# Mutating a minibinder against an Exiguobacterium HPt domain-containing protein

The target was an HPt domain-containing protein from Exiguobacterium, or possibly one domain of it.

Target sequence: MRMHTIEFSNDNEVVRVVIESANREQLDLMVDEQHATISVKAYLDFGEAFAKAFHSLKGTAGLRDVEGNHVLDVIFSHRGVSVRFYDSFPEKTLQTNQSYMTETMRQIGIWNRL

Starting binder sequence: SLTIMIFSKDKYNSFLKMVEEVKKELSEEDRKSLEKVVEIVKADKDEDVTFEGENANIELSKEDGKFTLVILIKN

Folding the sequences together gives this model.
Amino acid sequence: MRMHTIEFSNDNEVVRVVIESANREQLDLMVDEQHATISVKAYLDFGEAFAKAFHSLKGTAGLRDVEGNHVLDVIFSHRGVSVRFYDSFPEKTLQTNQSYMTETMRQIGIWNRL
Amino acid sequence: SLTIMIFSKDKYNSFLKMVEEVKKELSEEDRKSLEKVVEIVKADKDEDVTFEGENANIELSKEDGKFTLVILIKN
């Protein structure tokens, strides 16, 4: 059985966010063996912010767990896209670009189509 | 794939467009489950349902006049 993944990538590496479960209240995510529980509202807000920042090449889409801790940030600018993963040890940042974020946006989900 | 939608019945046409896209990825069993979800939404019922299939998990709930739909497709 394969789980749904959201992939953040560049020429050199891929970081996968695995959706382990989802229900009406929350999602359970895994990034580099670290688990986080995300409310559905937080996930939808993240997806909306991601789409807005993707299309404008400006802004940040942030994802926080149910305790308010940072899970990841996606930062769009005219010079590229930075993805910061807070649940990693050590914390890591992926430098990428809008082109690589097209598939990522599709994987985040269907609200980007409405 | 993952689909999460929070909506009220006045967005029924948008919901139906999403349903048609998601159906393309579903088995016959899970399509039947999603059709039951469509009927609940169409009737604006206060009925919460969970369907756990081999291809997808589908959960619909209603709170404060809004539906929350979560579809997680397992490939």

All structures and binding changes described here were predicted by computation, and none was observed experimentally.

## Trial 1: L2Y

L2Y replaced a leucine in the binder's first strand with a larger, aromatic side chain. The starting design could not be placed reliably on the target, so its residues had no known contacts. The variant was predicted to bind more weakly. Its placement was also uncertain, leaving the loss unexplained, and the start remained the working design.

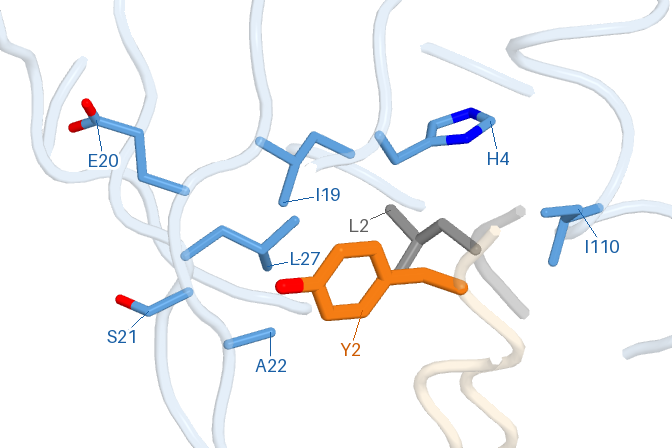
L2Y is shown with the old side chain gray, the new one orange, and target residues including H4, I19 and L27 blue. In every panel, a dashed line is a polar contact in that particular model; the description keeps to bonds found in a majority of the models.

## Trial 2: I4F and V22A

I4F enlarged a first-strand side chain of the binder, while V22A shortened one in its first helix. Predicted binding was reduced. No dependable binding mode emerged to suggest which mutation was responsible.

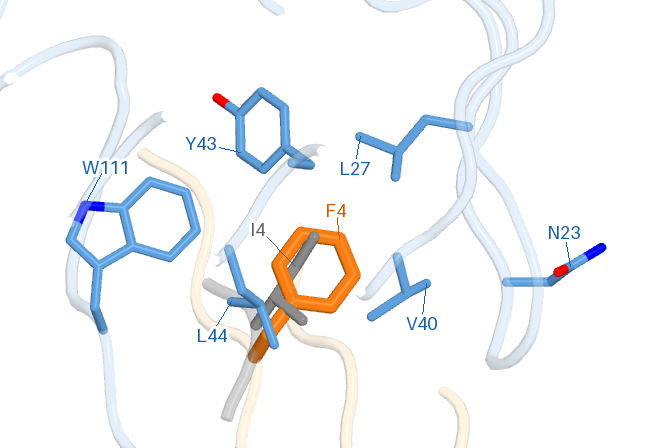
I4F is shown with target residues including L27, Y43 and L44.

## Trial 3: V70H and K74F

V70H put a polar ring on the binder's fourth strand, and K74F exchanged a loop's positive charge for a hydrophobic ring. The pair was predicted to be deleterious. The modelled complex was too uncertain to supply a reason.

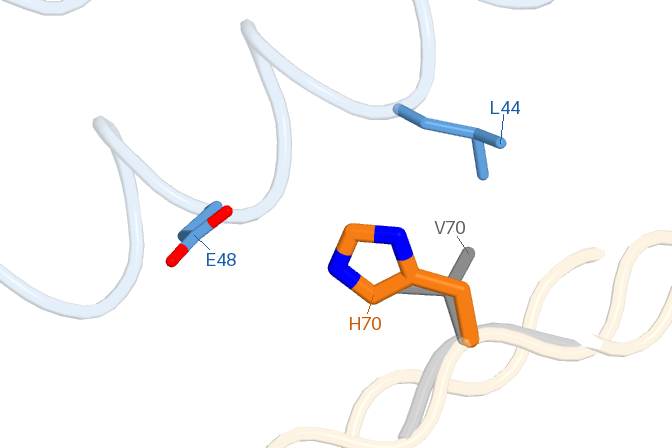
V70H appears with target L44 and E48, with the old binder superimposed on the new pose.

## Trial 4: D48S and E59V

Two acidic binder residues were replaced, D48 in a loop and E59 in the third strand. This was expected to reduce affinity. Negative charge may have been useful here, although neither design offered trustworthy contacts.

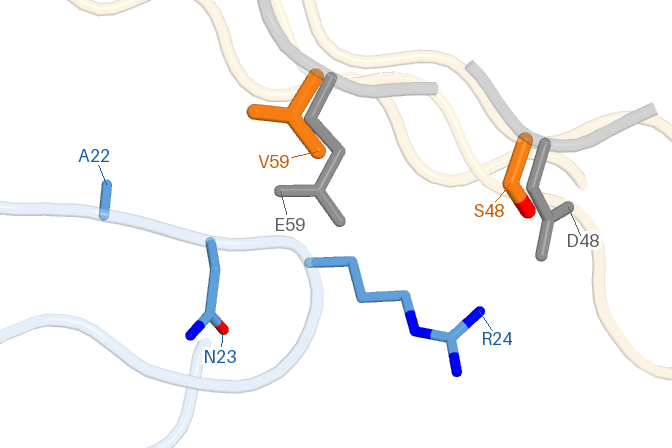
E59V and D48S are drawn with target A22, N23 and R24.

## Trial 5: T3E and M18Q

T3E added a negative charge to the binder's first strand, and M18Q made its first helix more polar. Together they were predicted to be damaging. How the variant met the target stayed unresolved, as did the cause.

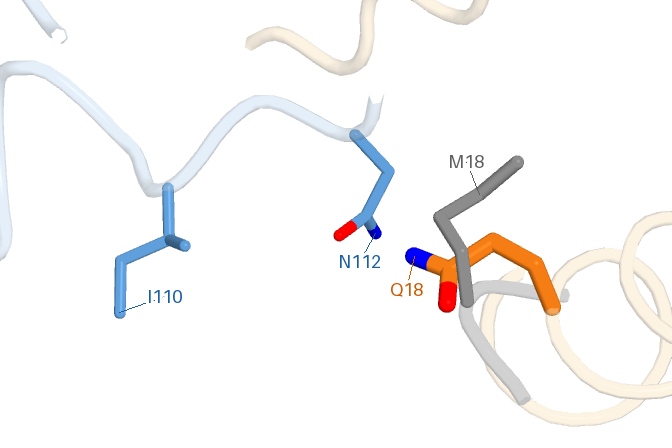
M18Q is shown with target I110 and N112.

## Trial 6: N75Q

N75Q lengthened the side chain of the binder's terminal loop residue while preserving its amide. Predicted binding was essentially unchanged. That seemed reasonable for a conservative substitution, though the binder's position remained unclear.

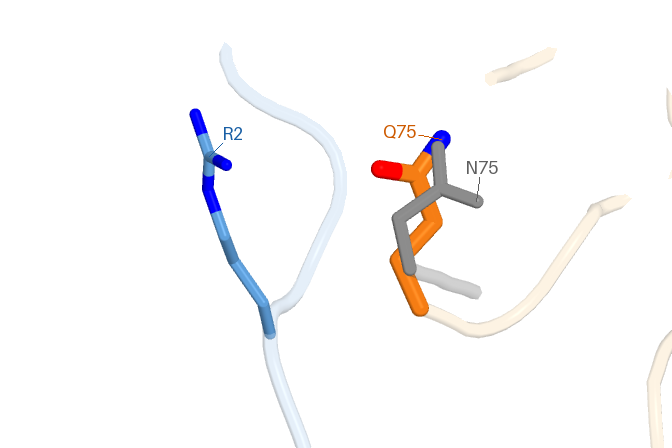
N75Q appears with target R2.

## Trial 7: M5W and N75Q

N75Q was next combined with M5W, which put an indole on the binder's first strand. The combination was predicted to be neutral and was not kept.

This variant did have a well-defined modelled interface. Binder W5 lay against target W111 and N112 and hydrogen-bonded to the W111 backbone. Binder Q75 contacted target R2, and their backbones shared a hydrogen bond. A clearer pose therefore did not guarantee better predicted affinity.

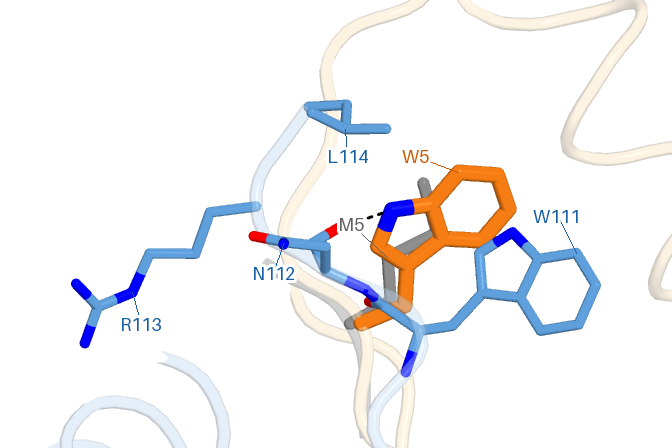
M5W is drawn with target W111, N112, R113 and L114.

## Trial 8: E54G and V70L

E54G removed a charged side chain from a binder loop, and V70L enlarged a hydrophobic one on the fourth strand. The pair was predicted to be tolerated, without any gain. There were no reliable contacts to interpret, and the start was still the working design.

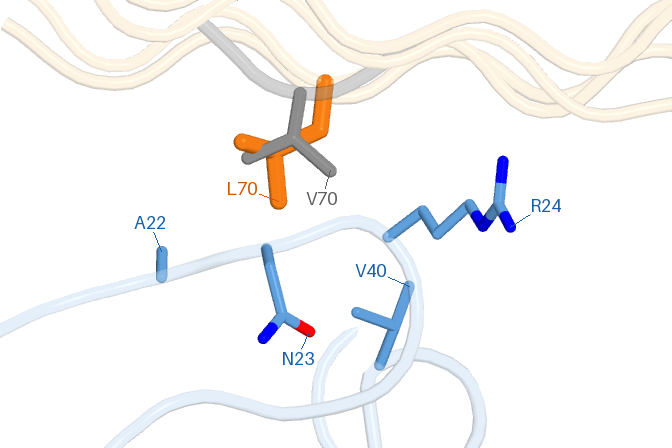
V70L is shown with target A22, N23, R24 and V40.

## Trial 9: T3H and I6Q

Both mutations lay on the binder's first strand, where T3H introduced an imidazole and I6Q an amide. The variant was predicted to bind more tightly and became the working design.

In a now well-defined complex, binder H3 rested against target W111 and hydrogen-bonded to it, while binder Q6 contacted target L44. Histidine may have suited W111 by combining a flat ring with polar atoms, and glutamine retained methylene groups able to meet a leucine. Neither mutation was tested alone, so the credit belonged to the pair.

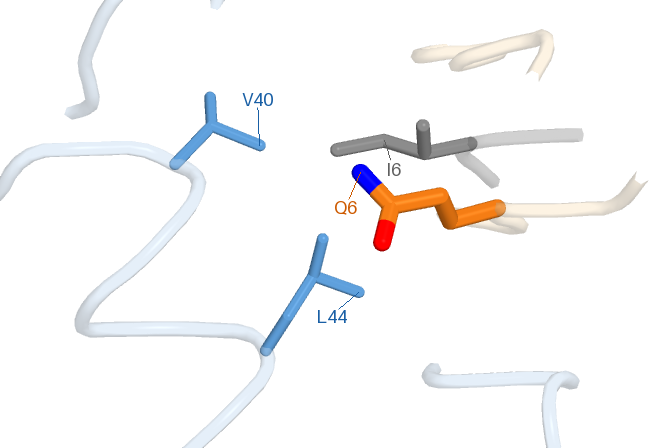
I6Q appears with target V40 and L44.

## Trial 10: E59D

Binder E59, on the third strand, contacted target N23 and R24, forming a salt bridge with R24 and a hydrogen bond to its backbone. E59D shortened the side chain by one methylene. Predicted binding was greatly improved, and the mutation was carried forward.

D59 made the same interactions. Elsewhere, the backbone of binder Q6 gained a hydrogen bond to target N112, and binder L2 lost contact with target I19. These shifts did not readily explain so large a gain. Aspartate may have held the same charge against R24 with less flexibility to surrender, a reading compatible with trial 4, where the acid was removed.

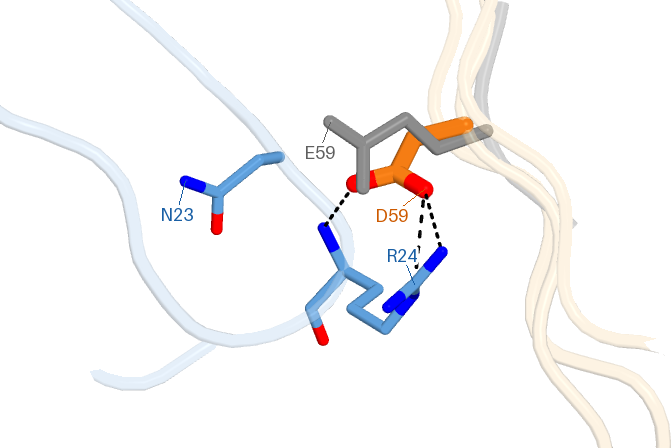
E59D is drawn with target N23 and R24.

## Trial 11: L2R and I4W

L2R and I4W brought charge and bulk to the first strand. Binder L2 had touched target H4 and Y43. Binder I4 had nestled against target L27, Y43 and L44, its backbone hydrogen-bonded to those of G109 and W111.

The variant was predicted to bind far more weakly and was dropped. It could no longer be positioned with confidence. Tryptophan may have overfilled the isoleucine's site, or arginine may have been a poor substitute for a packed leucine.

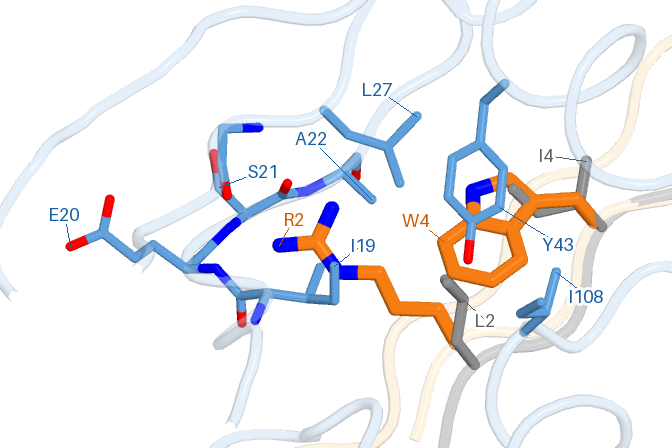
L2R and I4W are overlaid on the earlier design's pose, with target residues including I19, L27 and Y43.

## Trial 12: S1G and N57T

S1G removed the side chain of the binder's first residue, which only grazed target H4. N57T changed a third-strand residue with no consistent target contact. The pair was expected to enhance affinity and joined the working design.

Binder G1 still grazed H4, and T57 brushed target A22. Elsewhere, binder L2 gained contact with target L27, binder D48 formed a salt bridge with target R24, and binder K74 hydrogen-bonded to the backbone of target E20. The benefit may thus have been indirect, through a small adjustment in how the binder sat.

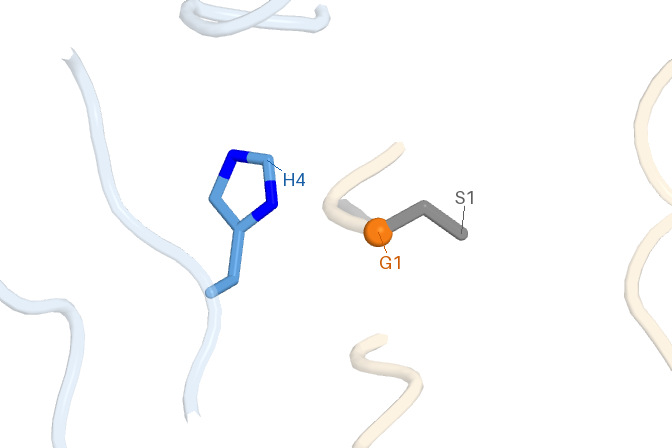
S1G is shown with target H4.

## Trial 13: Q6R and L60F

Q6R added charge at a first-strand binder residue that by now contacted only target L44. L60F enlarged a third-strand residue that lightly touched target R24. Predicted binding was about the same, so the working design stood.

Binder R6 kept the L44 contact, and the backbones of R6 and F60 hydrogen-bonded to target N112 and R24, respectively. Arginine's aliphatic stem probably served much as glutamine's had, and the added bonds brought no evident net benefit.

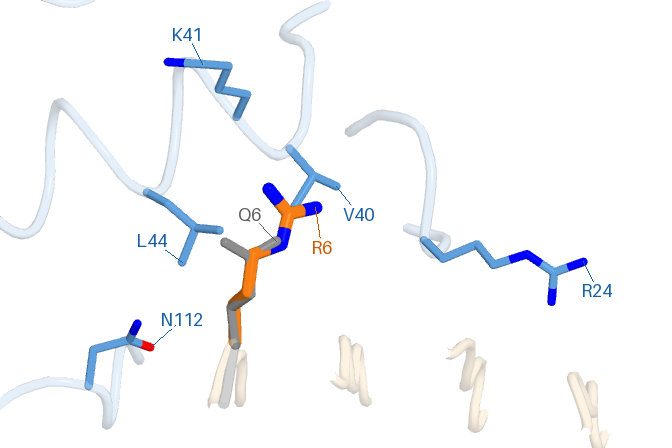
Q6R appears with target residues including V40, L44 and N112.

## Trial 14: M5F and V70L

M5F changed a first-strand binder residue lying against target W111, and V70L a fourth-strand residue lying against target A22 and N23. The pair was predicted to be strongly deleterious and was discarded.

Both new residues kept those partners, but binder L2 and I4 lost contact with target L27, and binder D48 no longer packed against target R24. The added bulk may have nudged the binder out of place. V70L and M5W had each been in a tolerated pair earlier, but the starting design may have had no close fit to disturb.

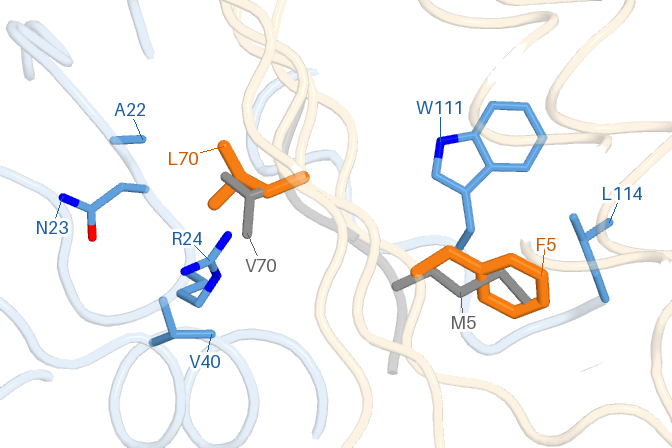
V70L and M5F are drawn with target residues including A22, N23 and W111.

## Trial 15: K17S and M18S

Serines replaced two residues of the binder's first helix: K17, which skimmed target W111, and M18, which packed against it. Predicted binding was sharply reduced, and neither was retained.

Binder S17 had no persistent target contact, S18 still met W111, and binder V22 now reached it too. The contacts alone did not account for the loss. Serine may have covered the indole less fully or destabilized the helix.

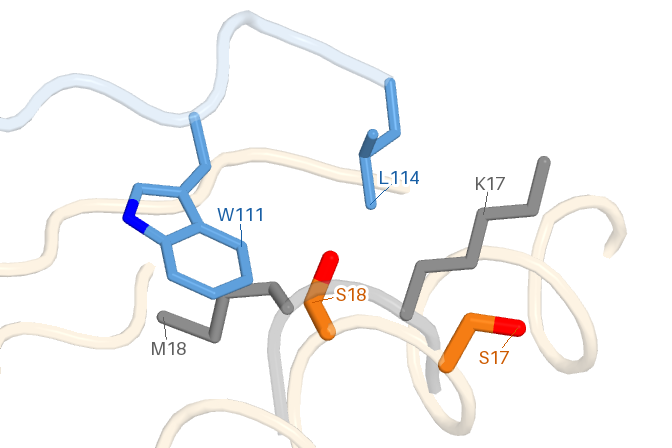
M18S and K17S are shown with target W111 and L114.

## Trial 16: I4N and S61E

I4N put an amide at the binder's first-strand position facing target L27, Y43 and L44. S61E put an acid at a third-strand position touching target R24. The pair was expected to reduce affinity severely and was set aside.

No reliable pose remained. Although glutamate near arginine looked favorable, a polar side chain in the hydrophobic site was plausibly costly. The two effects could not be separated.

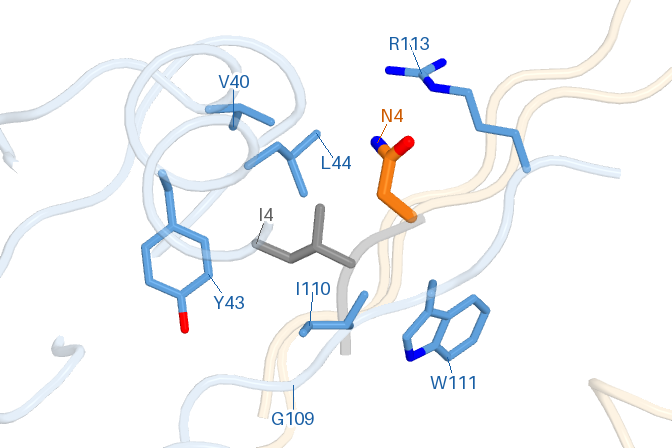
I4N appears with target residues including Y43, L44, G109 and W111.

## The design with S1G, T3H, I6Q, N57T and E59D

The working design from trial 12 was the best overall. It had a confidently modelled interface and was predicted to bind far more tightly than the start.

Final binder sequence: GLHIMQFSKDKYNSFLKMVEEVKKELSEEDRKSLEKVVEIVKADKDEDVTFEGENATIDLSKEDGKFTLVILIKN

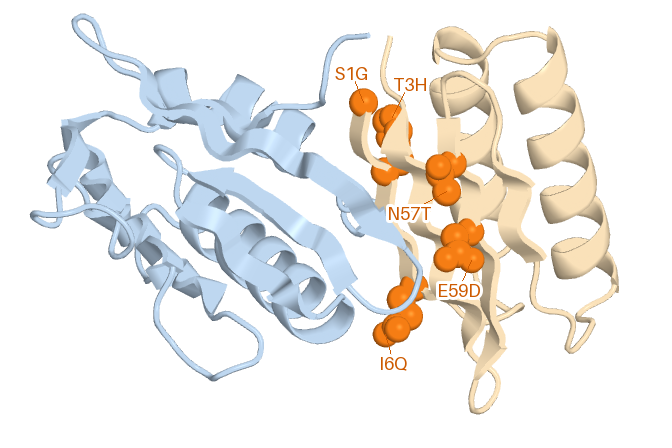
The whole final complex shows the target in pale blue and the binder in pale orange, with side chains that differ from the start as orange spheres.

## What the predictions favored

The predictions favored a first strand paired with the backbone of target G109 and W111, with aliphatic binder L2 and I4 against target L27 and Y43. Binder H3, M5, M18 and E21 surrounded target W111. Glutamine at binder position 6 met target L44, and arginine there appeared tolerable.

At target R24, they favored acidic binder residues at positions 48 and 59, supported by the small polar T50 and S61. Aspartate over glutamate at 59 was the clearest single preference. Hydrophobic binder V70 and L72 covered target I19 and S21 to N23, while binder K74 and N75 hydrogen-bonded to the target backbone.

The changes to avoid were inferred mostly from paired mutations. In the binder, the predictions disfavored tyrosine or arginine at 2, aromatic or polar residues at 4, polar replacements for M18, removal of the acids at 48 and 59, and extra bulk at 5 and 70 together.